# Nanobody designs against a leaf beetle CDK2-interacting protein

The target was cyclin-dependent kinase 2-interacting protein from Chrysomelidae, the leaf beetles, possibly a single domain of it. The site was a helical surface combining polar, hydrophobic and acidic side chains. All structures and binding outcomes here were computed predictions, not measurements.

Target sequence: MQNKTGTPSKFQPLQLPQSPVASSPNKNLTGSPRVVRDIAADLYNTIQSWNSFYINGAQIVKQIAILKADNMDVYSTELEEYTNALYTCVQGLKQCEEKLQLCKHQLCALQKVGRKLEPLFISLNINEIVDLVDIIVNSYVEEFKVKEIVLENIAHAKNKDEVMFFAACWTLQPNITDQINLKVEALLVETGHKKAS

Starting nanobody, 122 residues: QVQLQESGGGSVQAGGSLKLSCAASGRLSSDTSLGWFRQAPGQDREFVATIFIAGPTLYADSVKGRFTISRDNAKNTGYLQMNSLKPEDTAVYYCAAAEGSVLRRPGDVDYWGQGTQVTVSS

The two are predicted to dock like this:
Amino acid sequence: MQNKTGTPSKFQPLQLPQSPVASSPNKNLTGSPRVVRDIAADLYNTIQSWNSFYINGAQIVKQIAILKADNMDVYSTELEEYTNALYTCVQGLKQCEEKLQLCKHQLCALQKVGRKLEPLFISLNINEIVDLVDIIVNSYVEEFKVKEIVLENIAHAKNKDEVMFFAACWTLQPNITDQINLKVEALLVETGHKKAS
Amino acid sequence: QVQLQESGGGSVQAGGSLKLSCAASGRLSSDTSLGWFRQAPGQDREFVATIFIAGPTLYADSVKGRFTISRDNAKNTGYLQMNSLKPEDTAVYYCAAAEGSVLRRPGDVDYWGQGTQVTVSS
């Protein structure tokens, strides 16, 4: 749903202006600023991997819902195929969630050893960057729990309303809101991966 | 408009292997599934395998463990590695693509290839 086939996109085109006040850190970064910037890139790339598995899973739960709407009671080879593919999607999402947690852990380690009150890049100190990432990562952790529930229950739905409910839970991603997407954008702008809008 | 072109078909003895390729011309969207169907003489087209953009796959029971589907997204190309071939695998193999939906039934297919013959001798 987040990829180019499905607009509205979660990320808006970046609008300039640039902030000249924080210009120096991008050049020959070393130490904590470089590591934090690299962790932010890893976090973003992991979210893009999450989105690919999410989109494939959304396609699959739609087909499961269609199949079960025709026949609630009968096990079929096709239903088993879809649930196995959905399981693979959930395993991909689990790996993404684990990598996001690793990004958070790495930032927490830097927080313990770095300067705590001065901005690291533009406006945020290390504590504020950790808080921002913590909010983002916790939203994905909670969303993974939704994906697990859908995987565990959608094939066993007892009626059309239940199967549609589980398909909607997957598709809507209730824990990954527009506000979370804006926080990811803010992190990328802060760390120099995107220009300010 | 997407066009699909299969290659790699041919004749082999039972127990042999073949690798089919499917090159897509034109632009595939990021939610496009690639897959393979086959049609034996006098039969309807049957599902063989599908691969999603992120890598999850579907296989028909008759080919599971013997066939492997893969894709190279940078080249817009799908592959079907067929091992331990049996005479019942003899068919015309069609590459297929679907935008935004699961590619499992012939009705799901947005684009068909022209087909490539695979013949397995006993």

Numbering ran sequentially along each chain, without an antibody scheme. Initially, the binder's CDR2 lay along the target from Ser52 to Ile60 and from Glu81 to Cys89, while CDR3 arginines paired with target Glu78 and Glu81. Each design added mutations to the incumbent, the best binder so far, and was compared with it.

Design 1. I53W with P106T gave a far better predicted binder and became the incumbent. In CDR2, Ile53 had only grazed target Asn56; Trp53 packed against Gln12 and Pro13 in the target's N-terminal loop and made a backbone hydrogen bond to Asn56. Binder Arg27 and Ser30 also engaged that loop. CDR3 position 106 had no steady contact before or after, so the large indole was the likelier cause, though it was not tested alone.

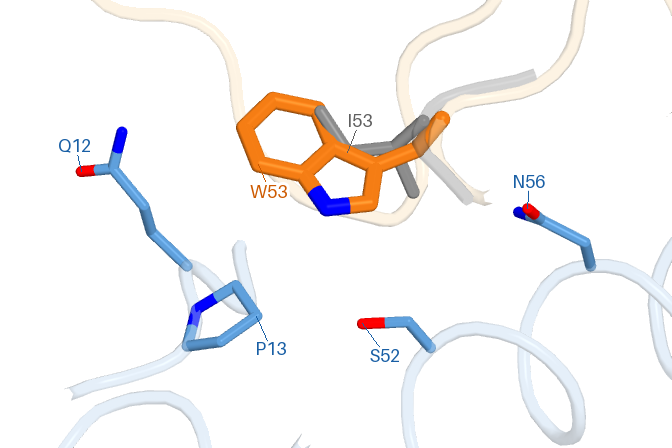
I53W, with the old side chain gray, the new one orange, and target Gln12, Pro13, Ser52 and Asn56 blue. Each close-up shows one of several predicted models, with close polar atoms joined by dashes; the discussion ignores those that don't recur across predictions.

Design 2. Y59V, in CDR2, came out ahead in the prediction and was carried forward. Tyrosine and valine alike only brushed target Glu81, so the contacts did not explain the gain.

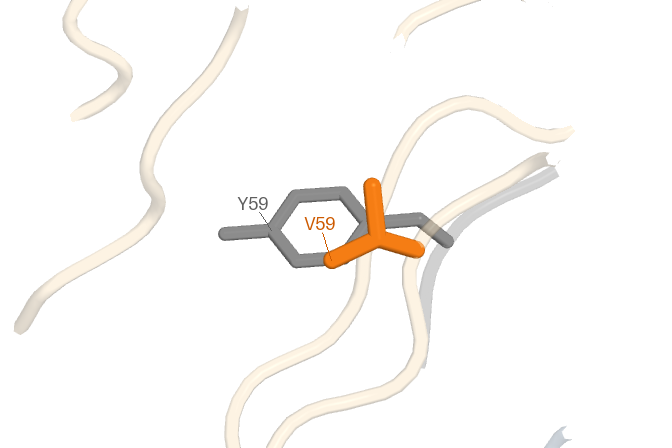
Y59V, with no target residue close enough to be drawn.

Design 3. G100T left predicted binding about level, and the incumbent stayed. Both residues made only glancing contact with target Gln59, suggesting that this CDR3 position had room for a small side chain but little use for it.

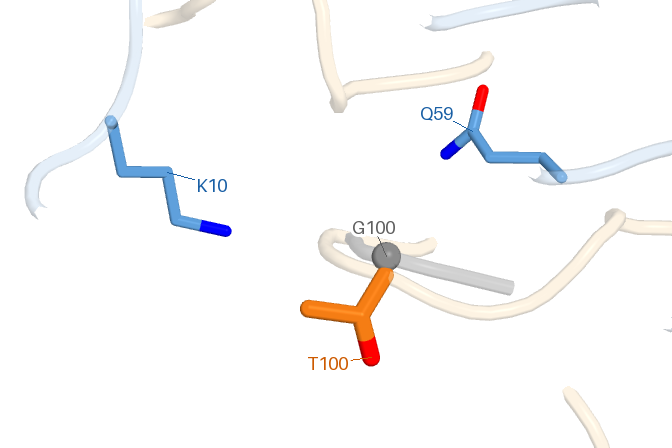
G100T with target Lys10 and Gln59.

Design 4. T57R with L58H, both in CDR2, underperformed badly in silico. Thr57 had skimmed target Ala85, and Leu58 had packed against target Glu81 and Tyr82; the variant could not be placed reliably. A more polar histidine may have spoiled that packing, or the long arginine may have fitted poorly.

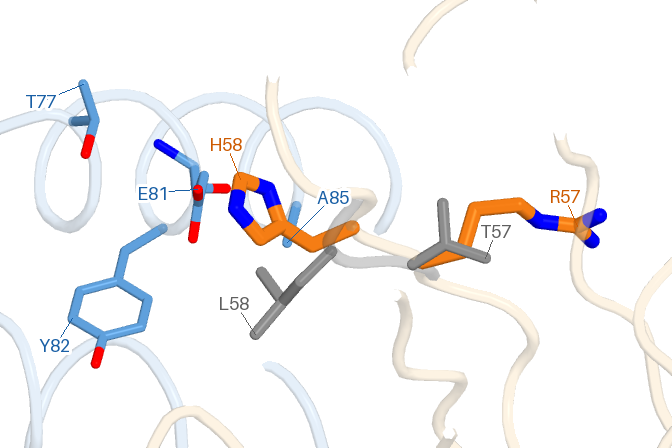
T57R and L58H laid onto the incumbent's pose, with target Thr77, Glu81, Tyr82 and Ala85.

Design 5. W53Y with P56V made a poorer predicted binder. Tyr53 lost tryptophan's packing on target Pro13 and its backbone bond to Asn56, and binder Arg27 and Leu28 let go of target Gln12. Val56 kept proline's contacts with target Ala85, Thr88 and Cys89 and added Phe53. The smaller ring may have supported the target's loop less well, but either CDR2 mutation could have contributed.

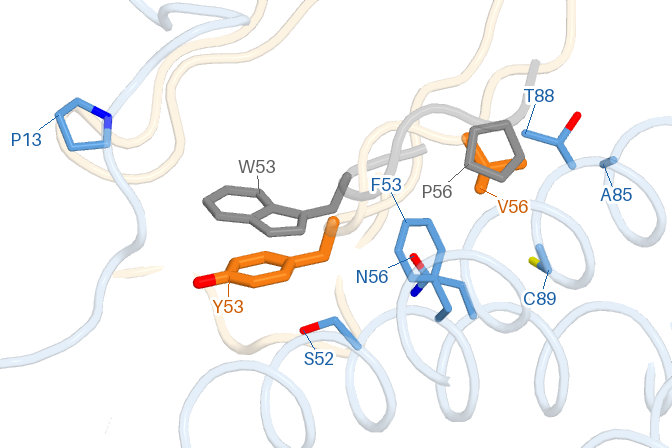
W53Y and P56V with target Pro13, Phe53, Asn56, Ala85, Thr88 and Cys89.

Design 6. S33P with G107S outperformed the incumbent in silico and replaced it. Neither original residue had a steady target contact. Afterwards Pro33, in CDR1, lightly touched target Gln59, while Ser107, in CDR3, remained uninvolved. Binder Ser30 gained packing on target Ile55, and binder Ser101 a backbone hydrogen bond to Gln59. Both mutations restricted backbone freedom, so either might have steadied the loops.

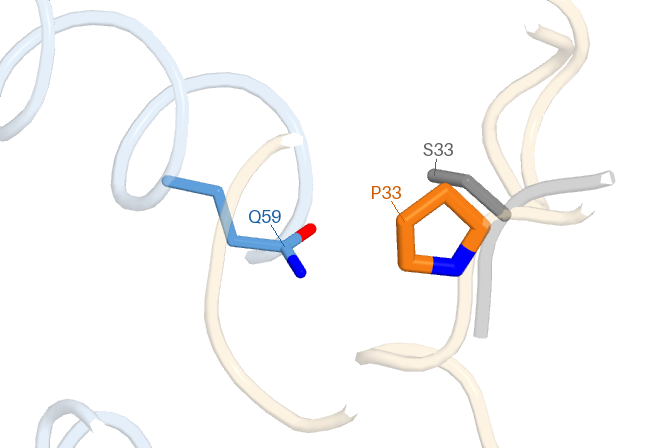
S33P with target Gln59.

Design 7. With F52Y and A54Y, the nanobody was expected to be a much weaker binder. In CDR2, Phe52 had rested on target Asn56, Gln59 and Ile60, and Ala54 on Ser52 and Phe53, with a backbone bond to Asn56. No dependable pose emerged. An added hydroxyl or a ring in place of a methyl could have crowded this close fit.

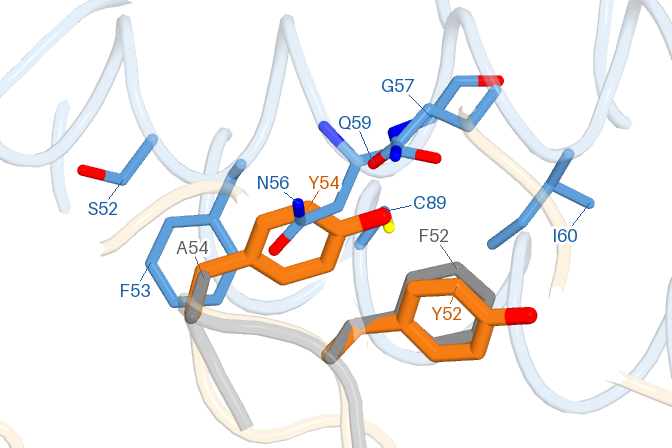
F52Y and A54Y laid onto the incumbent's pose, with target Ser52, Phe53, Asn56, Gln59 and Ile60.

Design 8. P56S with L58W came out far behind in the prediction. Binder Pro56 had covered target Ala85, Thr88 and Cys89, with Leu58 alongside on Glu81 and Tyr82; the variant's placement was uncertain. Serine offered less nonpolar surface and rigidity, and tryptophan much more bulk, either of which might have unseated CDR2.

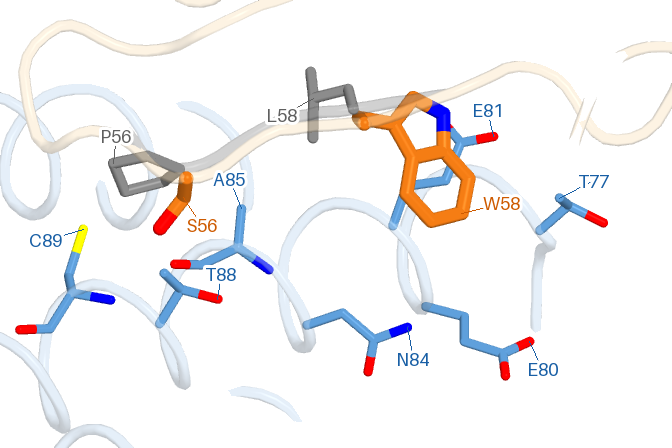
P56S and L58W laid onto the incumbent's pose, with target Glu81, Ala85, Thr88 and Cys89.

Design 9. L28N with D31T, both in CDR1, produced a far poorer predicted binder. Leu28 had made a backbone hydrogen bond to target Gln12. Asp31 had hydrogen-bonded to target Asn3, packed on Lys10 and made a backbone bond to Gln59. No trustworthy pose remained to inspect, though losing a negative charge near the lysine was one plausible cost.

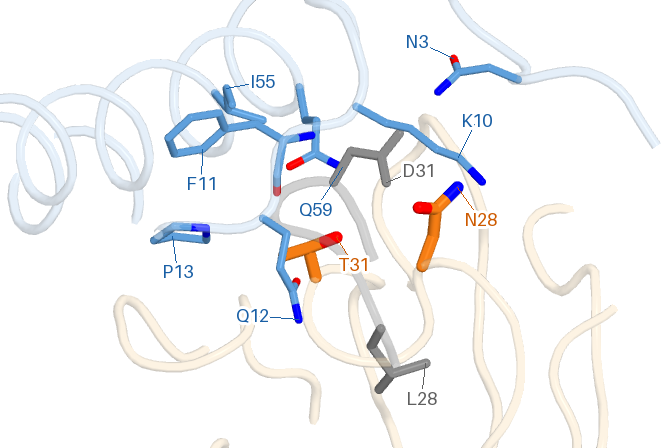
L28N and D31T laid onto the incumbent's pose, with target Asn3, Lys10, Gln12 and Gln59.

Design 10. P56I alone underperformed by a wide margin in silico. Isoleucine retained proline's contacts with target Ala85, Thr88 and Cys89 and added Phe53 and Asn56. However, binder Trp53 lost its backbone bond to Asn56, and binder Ser30 and Asp31 lost packing on target Ile55 and Lys10. Proline's compact ring probably held CDR2 in a shape that mattered more than extra hydrophobic contact.

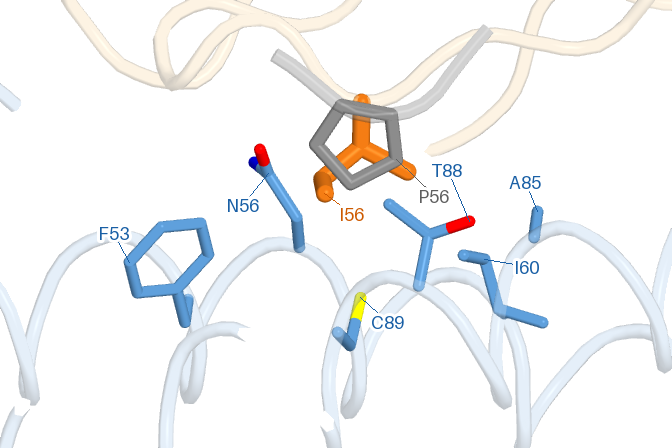
P56I with target Phe53, Asn56, Ala85, Thr88 and Cys89.

Design 11. R105E with D108M, both in CDR3, was expected to bind about as well as the incumbent, which was retained. Arg105's salt bridge to target Glu78 became a like-charge pairing, Met108 grazed target Gln63 where aspartate had no steady contact, and binder Ser30 lost packing on target Ile55. The salt bridge apparently mattered little, unless the second mutation offset its loss.

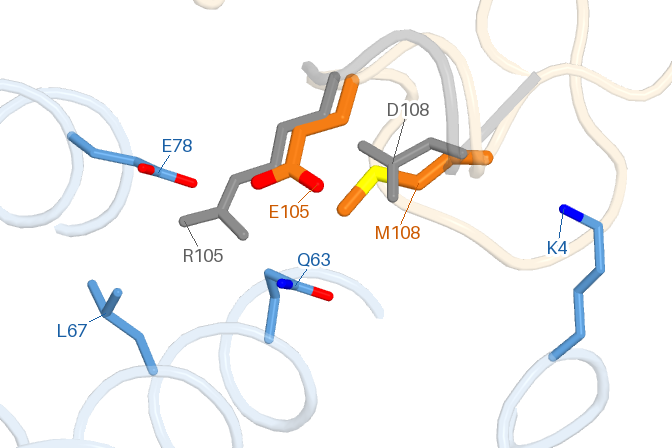
R105E and D108M with target Lys4, Gln63, Leu67 and Glu78.

Design 12. S30I with L58K fell far behind in the prediction. In CDR1, Ser30 had hydrogen-bonded to the backbone of target Phe11 through both backbone and side chain, packed on Phe11 and Ile55, and made a backbone bond to Asn56. The variant had no credible pose. Isoleucine lacked the hydroxyl, and lysine might have packed less well than Leu58 on target Tyr82, despite the acidic Glu81 nearby.

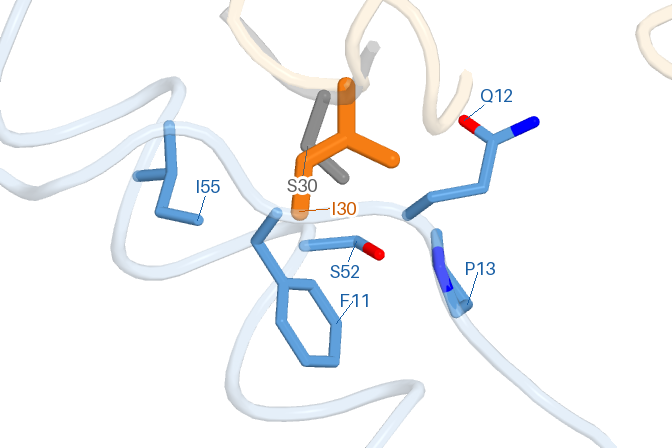
S30I laid onto the incumbent's pose, with target Phe11, Gln12, Pro13 and Ile55.

Design 13. R27H with W53I yielded a much poorer predicted binder. His27, in CDR1, lost arginine's packing on target Gln12, while Ile53 lost target Pro13 and merely brushed Asn56. The pose shifted, and binder Leu28 and Ser30 lost their hydrogen bonds to the target's loop. This mirrored design 1, again implicating tryptophan without isolating it.

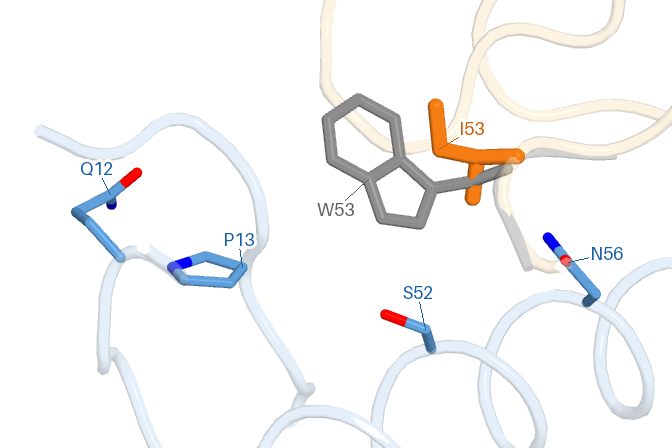
W53I with target Gln12, Pro13, Ser52 and Asn56.

Design 14. D31L was expected to be a weaker binder. Leucine kept the backbone bond to target Gln59 but traded aspartate's contacts with Asn3 and Lys10 for packing on Ile55. Binder Leu28 and Trp53 also lost their hold on target Gln12 and Pro13. The carboxylate seemed to help secure the target's loop in a way leucine could not.

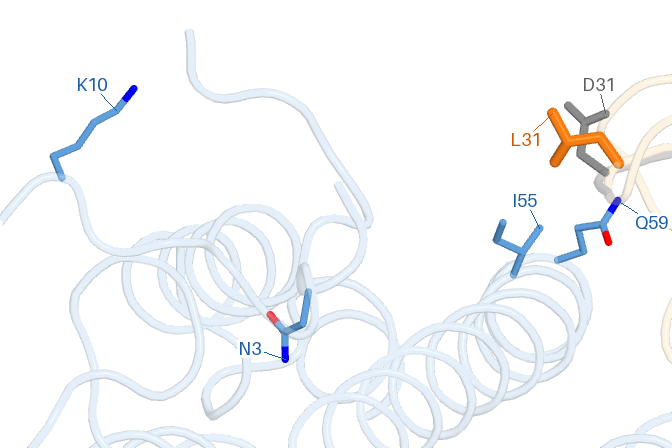
D31L with target Asn3, Lys10, Ile55 and Gln59.

Design 15. L28V with P33A underperformed in silico. Position 28 lost its backbone bond to target Gln12, and position 33 its light touch on Gln59. Binder Arg27, Ser30 and Asp31 lost packing on target Gln12, Ile55 and Lys10, respectively. So widespread a change suggested that one or both mutations had altered CDR1's shape.

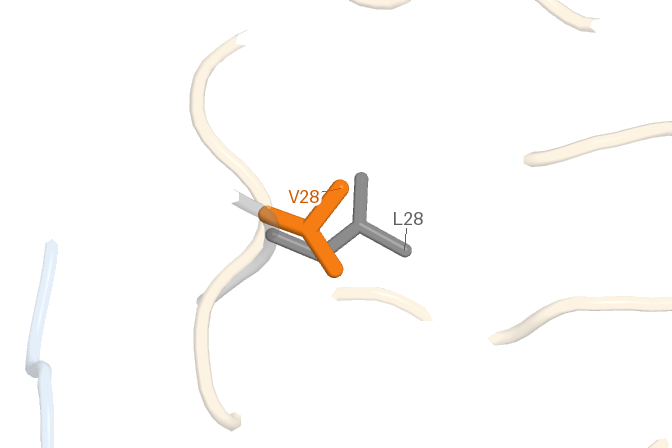
L28V, with no target residue close enough to be drawn.

Design 16. T32S with F52Y came out far behind in the prediction. Ser32, in CDR1, lost threonine's slight contact with target Gln59, and Tyr52 kept none of phenylalanine's packing on Asn56, Gln59 and Ile60. CDR1 also lost contacts with target Gln12 and Ile55. As in design 7, the hydroxyl may have been unwelcome, but F52Y was never tested alone.

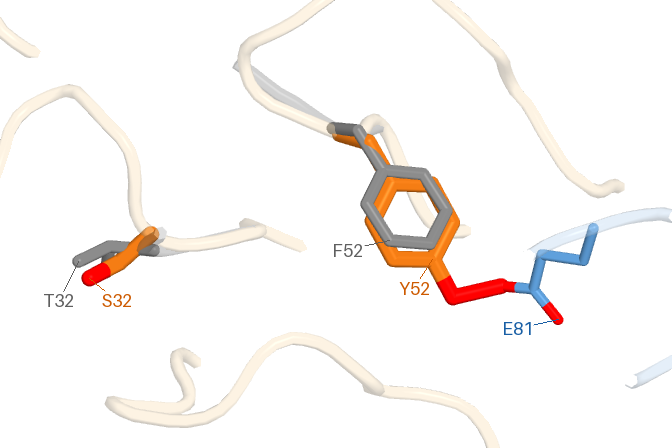
T32S and F52Y, with the incumbent laid onto the variant's pose and target Glu81 drawn.

The best overall was design 6, carrying S33P, I53W, Y59V, P106T and G107S. It was a far better predicted binder than the starting nanobody, with a confidently modelled interface.

Final sequence: QVQLQESGGGSVQAGGSLKLSCAASGRLSSDTPLGWFRQAPGQDREFVATIFWAGPTLVADSVKGRFTISRDNAKNTGYLQMNSLKPEDTAVYYCAAAEGSVLRRTSDVDYWGQGTQVTVSS

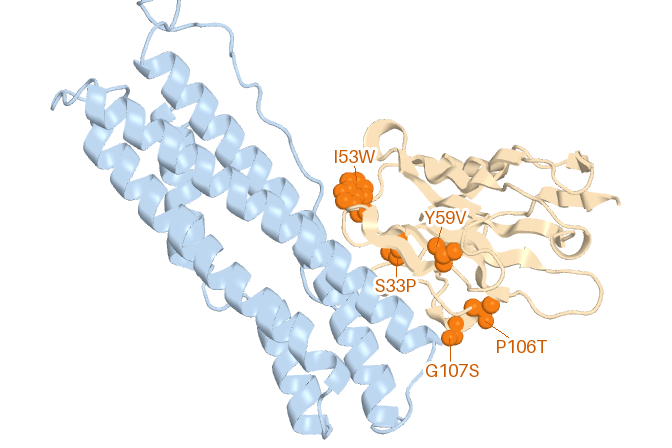
The final complex, with the target pale blue, the binder pale orange and side chains that differ from the start as orange spheres.

The predictions favored a binder that held the target's helices and N-terminal loop together. On the loop, that meant a large aromatic, Trp53, against target Pro13; a small hydroxyl residue, Ser30, at the Phe11 backbone; and an acidic Asp31 by Asn3 and Lys10. Binder Arg27 and Leu28 supported these at target Gln12, with Pro33 possibly shaping CDR1.

On the helices, the predictions favored closely fitting nonpolar side chains: binder Phe52 on target Ile60, Ala54 on Phe53, Pro56 on Ala85, Thr88 and Cys89, and Leu58 on Tyr82. Binder Val102 and Arg104 also packed on Tyr82, with Arg104 bridging to Glu81, but neither was varied. Valine was preferred to tyrosine at binder position 59, while positions 100, 105 and 108 appeared tolerant.

The clearest changes to avoid, judged singly in the predictions, were isoleucine at binder position 56 and leucine at 31. Paired mutations also argued against shrinking Trp53, enlarging Ala54, adding a hydroxyl to Phe52, or replacing Ser30 or Leu58. Extra hydrophobic contact was not favored when it came at the cost of the binder's grip on the target's loop.